Weighing side-chain swaps in a minibinder

The target is a histidine kinase response regulator hybrid protein from Moritella, possibly just one domain of it.

Target sequence: MKCLIVEDNRAIALIMTRLVRKTSFERYSDCDHVTCADSVPSALNLLLEQQFDYVFLDLNLSDDLDGLRVLEYVRQQQKNIPIFIVTANNNIATVKQVIQLQPTDYLVKPVSKMNISRCLEKAKMAKTLNVAV

Starting binder sequence: PSAEERARRRRDRVIDEIFDIAWDYGEEEVFAYLQDKVLFEEGMSLEQIRKIERDVSGVIDSKAVDAPEIEIFRRALRRIIAEAGAA

This is the structural model for those sequences.
Amino acid sequence: MKCLIVEDNRAIALIMTRLVRKTSFERYSDCDHVTCADSVPSALNLLLEQQFDYVFLDLNLSDDLDGLRVLEYVRQQQKNIPIFIVTANNNIATVKQVIQLQPTDYLVKPVSKMNISRCLEKAKMAKTLNVAV
Amino acid sequence: PSAEERARRRRDRVIDEIFDIAWDYGEEEVFAYLQDKVLFEEGMSLEQIRKIERDVSGVIDSKAVDAPEIEIFRRALRRIIAEAGAA
């Protein structure tokens, strides 16, 4: 599968990339291909140029909640690719705003191997369902 | 690419490699990699090693990711820094 990670902290992005690759290999004997974007413009360009099977999306990149623009873009394209929101402890108003845009899941940091494994399973099920239809 | 860009890419590669080593092996193998390949063969400066340690500590302290391999990084990096500072 092809994964996009949208995260502006380079060390976090590298570590998450290895978590995704190692977890996909352990579960499916196949390493997922991971691409990283460190900004909203970079993420939007990659989503325009390539098809991804799932996305991990931090909401806070350069500005507060600017990552929501990426979620909005994907949903406006009428694509149901899994989008997993990754965020610190956010307030109720933020959660309500995000949920209305229909993310696949909402993960509160810290992100664990178990969280990644569950996301990968959801992404695989979504891809399998699309092929079956 | 600039000298700063090349230095940044070297640090990123080291973080990537030590994650892989910690996942498959452990702290002693990370330490050996840092000592033999990074410091001795490649000649990475102690200042750059300190920058890597700050980045890893930042990930741990921010609680962005929960993976025991990250703590192995920090311990091995701190051992290298401590040994170089004692010499």

All structures and outcomes here are computed predictions, with no affinity measurements behind them.

Problem: The starting binder is the current lead. What does Phe19→Asp in its helix 1 do?

Solution: The swap is expected to reduce affinity greatly. Phe19 rests against the target's Ile15, Arg18 and Leu19, whereas the aspartate design has no reliable bound position. A short, charged side chain probably cannot replace a ring covering this largely nonpolar patch.

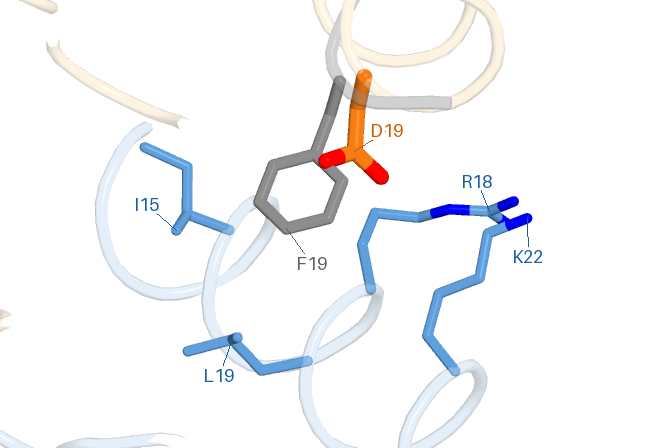
Phe19→Asp, laid onto the earlier pose, with the old side chain gray, the new one orange, and target Ile15, Arg18, Leu19 and Lys22 blue. Throughout, dashed lines are the polar contacts of just the one model drawn; only those that persist from model to model count as bonds in the text.

Problem: How does Val65→Tyr, in the binder's loop between helices 3 and 4, fare?

Solution: It ranks about level, and the current lead stays. Valine touches target Ile15 and Leu19. Tyrosine keeps both, adds target Ile12 and Met16, and hydrogen bonds to the Ile12 backbone. The site evidently has room for a ring, but extra contacts alone do not raise the ranking.

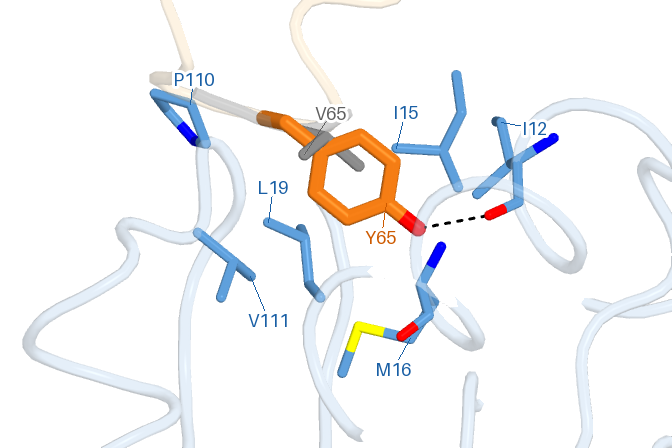
Val65→Tyr beside target Ile12, Ile15, Met16 and Leu19.

Problem: What follows from Asp20→Ala in binder helix 1?

Solution: Predicted affinity is essentially unchanged, and the swap is not kept. Asp20 forms salt bridges with target Arg18 and Lys22, while alanine only grazes Arg18. Binder Val65 also loses touch with target Leu19. In this design, those salt bridges appear dispensable.

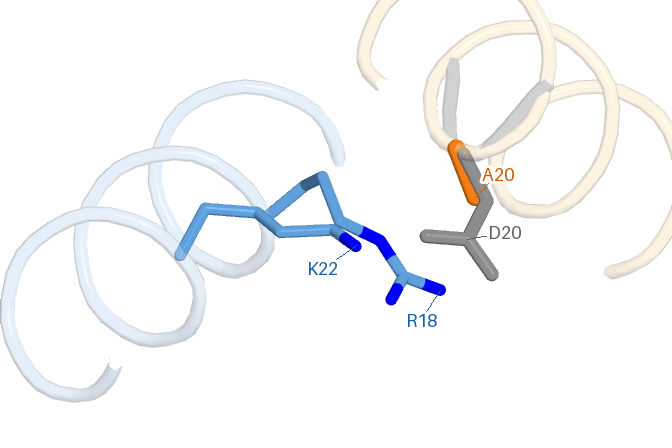
Asp20→Ala with target Arg18 and Lys22.

Problem: Suppose the binder takes Phe19→Gln in helix 1 and Ile70→Met in helix 4. Where does it rank?

Solution: It ranks far lower than the current lead. Both original residues meet target Ile15, and Phe19 also covers Arg18 and Leu19. The new design cannot be placed on the target with confidence. Trading the ring for a polar amide is a plausible cause, given the aspartate result, but the two swaps cannot be judged separately.

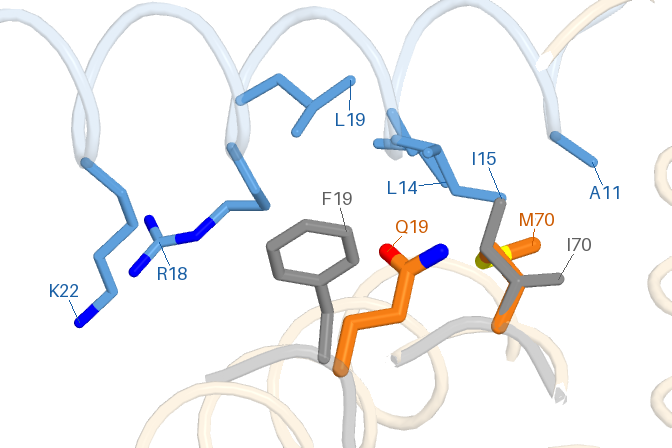
Phe19→Gln and Ile70→Met, laid onto the earlier pose, near target Ala11, Ile15, Arg18 and Leu19.

Problem: What happens with Val65→Arg in the binder's loop?

Solution: The result is a large predicted loss. Valine's contacts with target Ile15 and Leu19 give way to an uncertain binding arrangement. Since bulky tyrosine is tolerated here, the likelier trouble is burying a charge among hydrophobic side chains.

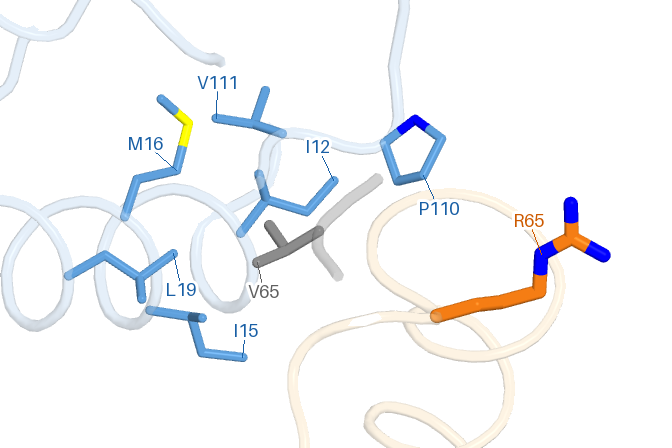
Val65→Arg, laid onto the earlier pose, among target Ile12, Ile15, Met16 and Leu19.

Problem: How does a design with Val59→Tyr in binder helix 3 compare?

Solution: It ranks far worse. Val59 nestles against target Ala11, Ile12 and Ile15, and with tyrosine no convincing complex emerges. The helices may approach too closely here to admit a large ring.

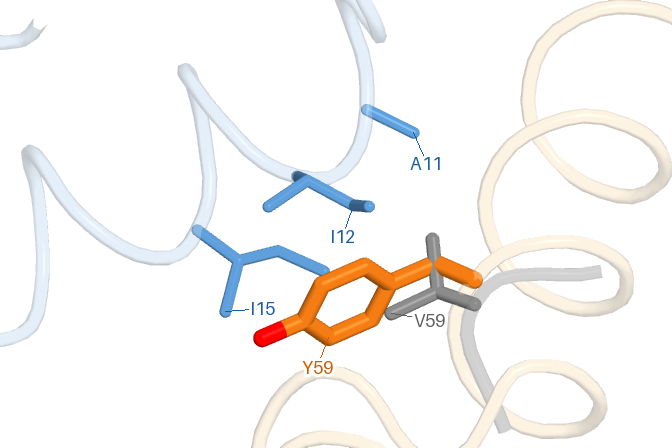
Val59→Tyr facing target Ala11, Ile12 and Ile15.

Problem: What comes of pairing Asp12→Glu in binder helix 1 with Val59→Phe in helix 3?

Solution: Affinity is expected to fall sharply. Asp12 lies against target Arg10 and Leu14, forming a salt bridge with the arginine, while Val59 meets target Ala11, Ile12 and Ile15. After the swaps, the binder's placement is unresolved. Glutamate preserves the charge and phenylalanine resembles tyrosine, so crowding at position 59 is a reasonable suspicion, though neither swap is tested alone.

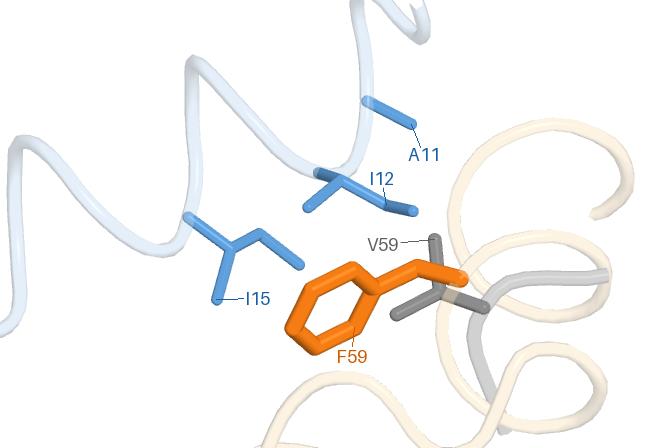
Val59→Phe with target Ala11, Ile12 and Ile15.

Problem: What is the effect of Lys63→Ile in the binder's loop?

Solution: A large loss is predicted. Lys63 only brushes target Lys109 and Pro110, yet the isoleucine design finds no dependable fit. Such faint contacts do not explain the result. Perhaps a side chain branched close to the backbone disturbs the loop's shape.

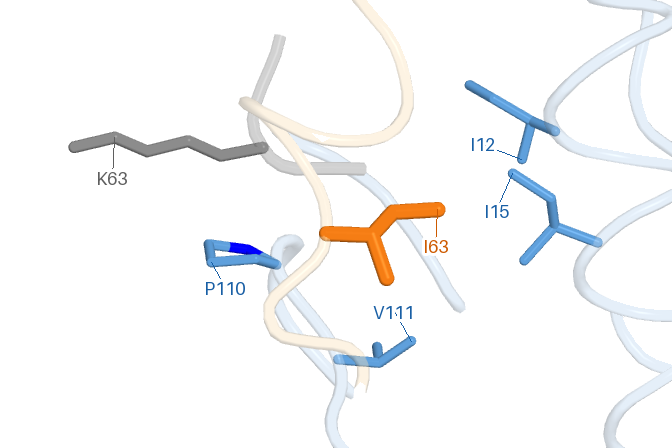
Lys63→Ile near target Ile12, Ile15, Pro110 and Val111.

Problem: Where does Val65→Ile, in the same loop, leave the design?

Solution: It ranks higher and becomes the current lead. Valine touches target Ile15 and Leu19, whereas isoleucine touches target Ile12, Ile15 and Met16. One extra carbon probably fills this hydrophobic site more snugly. Tyrosine reaches those residues too without a predicted gain, suggesting that shape matters as well as reach.

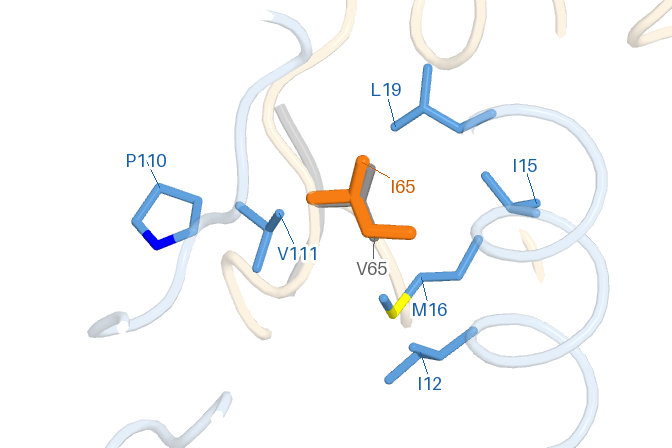
Val65→Ile among target Ile12, Ile15, Met16 and Leu19.

Problem: With Ile65 carried forward, what do the binder swaps Asp12→His in helix 1 and Lys63→Gly in the loop do?

Solution: Together they are expected to reduce affinity greatly. Histidine keeps the contact with target Leu14 but loses aspartate's salt bridge to target Arg10, and binder Arg8 no longer leans on that arginine. Glycine, like lysine, merely skims target Lys109 and Pro110. The missing charge pair, a floppier loop, or both could be responsible.

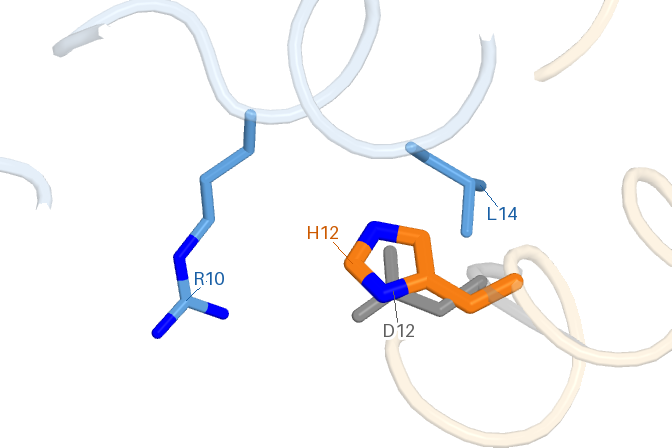
Asp12→His beside target Arg10 and Leu14.

Problem: How does the binder fare with Phe19→Arg in helix 1 and Ser62→Ala in helix 3?

Solution: It ranks far below the current lead. There, Phe19 contacts target Ile15, Arg18, Leu19 and Lys22, while Ser62 hardly reaches target Ile12. The new design has no trustworthy bound structure. Arginine would bring positive charge to a nonpolar patch flanked by basic residues, a likely penalty, although the serine swap may contribute.

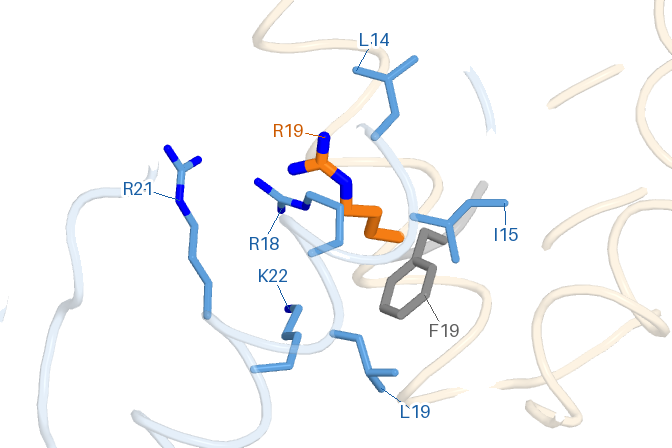
Phe19→Arg, laid onto the earlier pose, near target Ile15, Arg18, Leu19 and Lys22.

Problem: What does Ile70→Val in binder helix 4 bring?

Solution: It brings a predicted gain, making this design the current lead. Valine keeps isoleucine's contact with target Ile15, and binder Phe73 now reaches that residue too. Trimming one carbon may let the nearby ring settle closer.

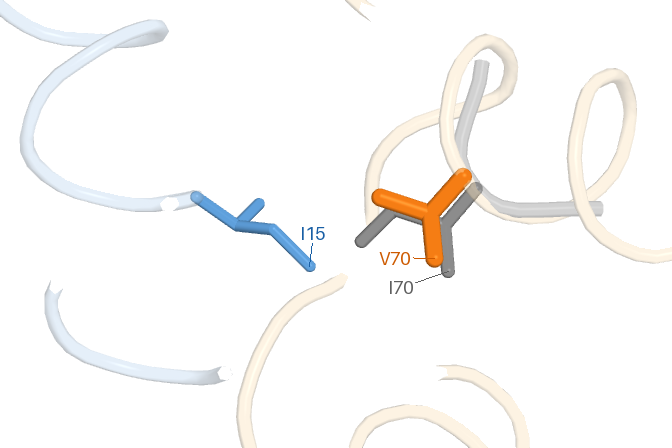
Ile70→Val next to target Ile15.

Problem: The binder now carries Ile65 and Val70. What happens with Phe19→Glu in helix 1?

Solution: The design ranks far worse. The ring lies across target Ile15, Arg18, Leu19 and Lys22, and with glutamate the mode of binding is unclear. An acid could in principle pair with the arginine or lysine, but that apparently cannot make up for lost hydrophobic cover.

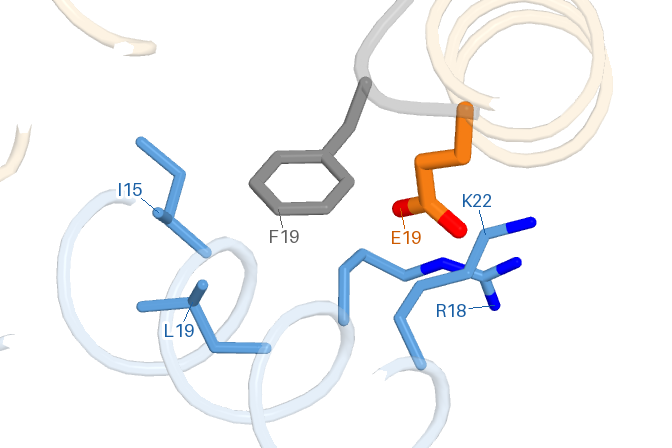
Phe19→Glu, laid onto the earlier pose, with target Ile15, Arg18, Leu19 and Lys22.

Problem: How does Asp66→Ser in the binder's loop compare with the current lead?

Solution: It ranks lower, so aspartate stays. Either residue touches target Pro110 and makes a backbone-to-backbone hydrogen bond with target Val111. These unchanged contacts leave the difference unexplained.

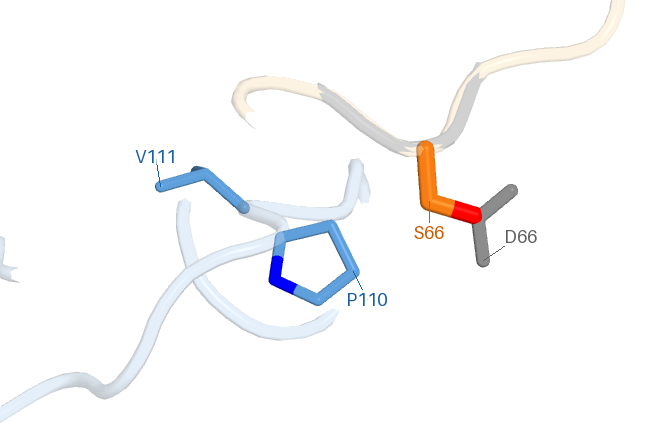
Asp66→Ser alongside target Pro110 and Val111.

Problem: What does Val59→Tyr in binder helix 3 do when Ile65 and Val70 are present?

Solution: Again there is a large predicted loss. Valine still sits against target Ala11, Ile12 and Ile15, and the tyrosine design again lacks a credible docked position. The retained swaps seem to open no room for a ring here.

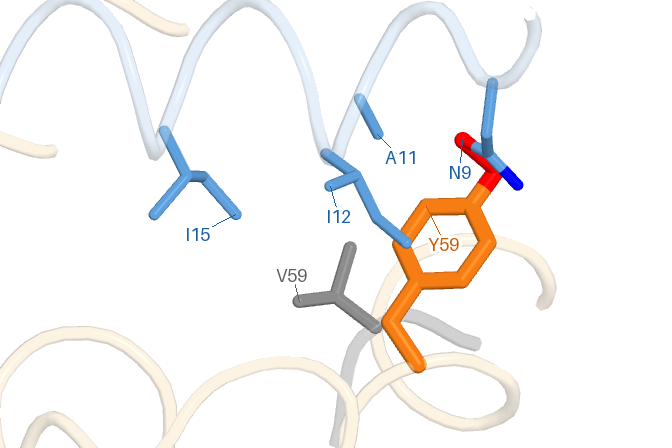
Val59→Tyr near target Asn9, Ala11, Ile12 and Ile15.

Problem: What follows from Asp16→Met in binder helix 1 together with Ala67→Ser in the loop?

Solution: The pair is expected to enhance affinity greatly, and both swaps join the current lead. Asp16, which has a salt bridge to target Arg18 in the starting design, by now simply rests against it. Methionine touches both Arg18 and target Leu14. Ala67 grazes target Leu19, while serine makes no consistent target contact. A flexible nonpolar chain plausibly suits the leucine and the arginine's carbon stem, but neither swap can be credited alone.

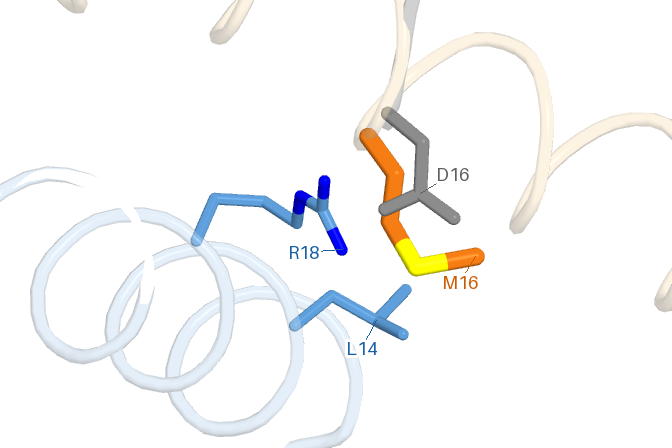
Asp16→Met beside target Leu14 and Arg18.

Problem: With that pair in place, where does Asp20→Ser in binder helix 1 rank?

Solution: It ranks far lower and is dropped. Asp20 has a salt bridge to target Arg18 and touches target Lys22. Serine offers just a hydrogen bond to Arg18, although binder Trp23 gains packing and a hydrogen bond with target Glu26. Lost charge is an incomplete explanation, because alanine is tolerated here in the starting design. The swaps made since may have increased the reliance on Asp20.

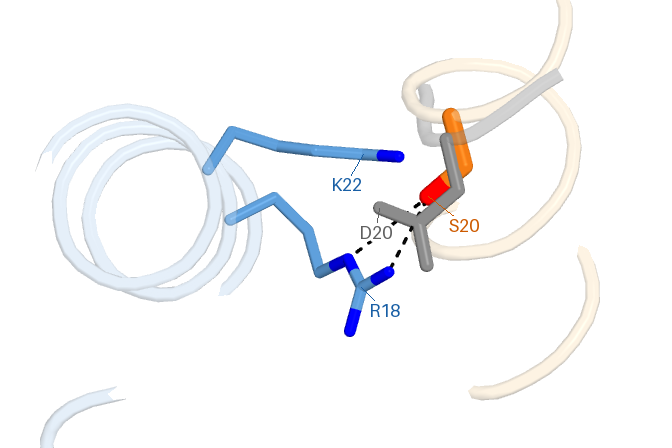
Asp20→Ser with target Arg18 and Lys22.

The best design overall carries Asp16→Met, Val65→Ile, Ala67→Ser and Ile70→Val. It ranks far better than the start, and its interface is predicted with confidence.

Final binder sequence: PSAEERARRRRDRVIMEIFDIAWDYGEEEVFAYLQDKVLFEEGMSLEQIRKIERDVSGVIDSKAIDSPEVEIFRRALRRIIAEAGAA

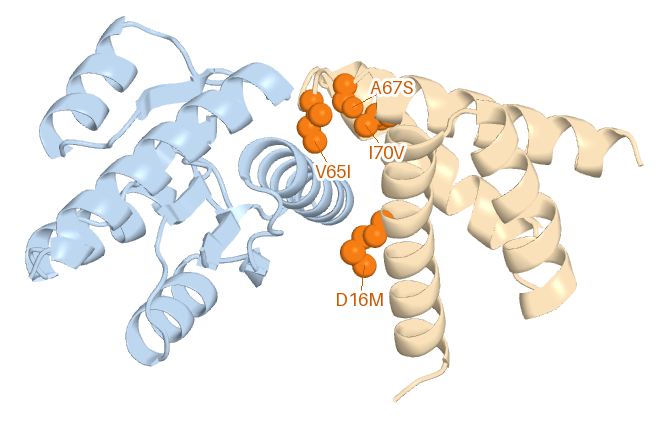
The whole final complex, with the target pale blue, the binder pale orange, and the side chains that differ from the start as orange spheres.

The predictions favor a binder that covers the target's hydrophobic helix face, from Ala11 to Leu19, with nonpolar side chains of well-matched size. On the binder, that means phenylalanine at 19, compact valine at 59, isoleucine at 65 and valine at 70, all converging with Phe73 on target Ile15. Methionine at binder position 16 adds cover over target Leu14 and is favored in combination with serine at 67.

Around this core, the favored design meets the target's basic residues with acids: binder Asp12 pairs with Arg10, Asp20 with Arg18, and Asp24 with Lys22. Binder Trp23 lies against target Leu19, Lys22 and Lys113, though neither it nor Asp24 is varied. The binder's loop holds target Val111 through backbone hydrogen bonds from Ala64 and Asp66, and ranks best with Lys63 and Asp66 retained.

The predictions argue against charged or polar replacements at binder position 19, aromatic rings at 59, arginine at 65 and, in the final setting, serine at 20. They also counsel care with lightly touching loop residues such as Lys63, which can matter far more than their contacts suggest.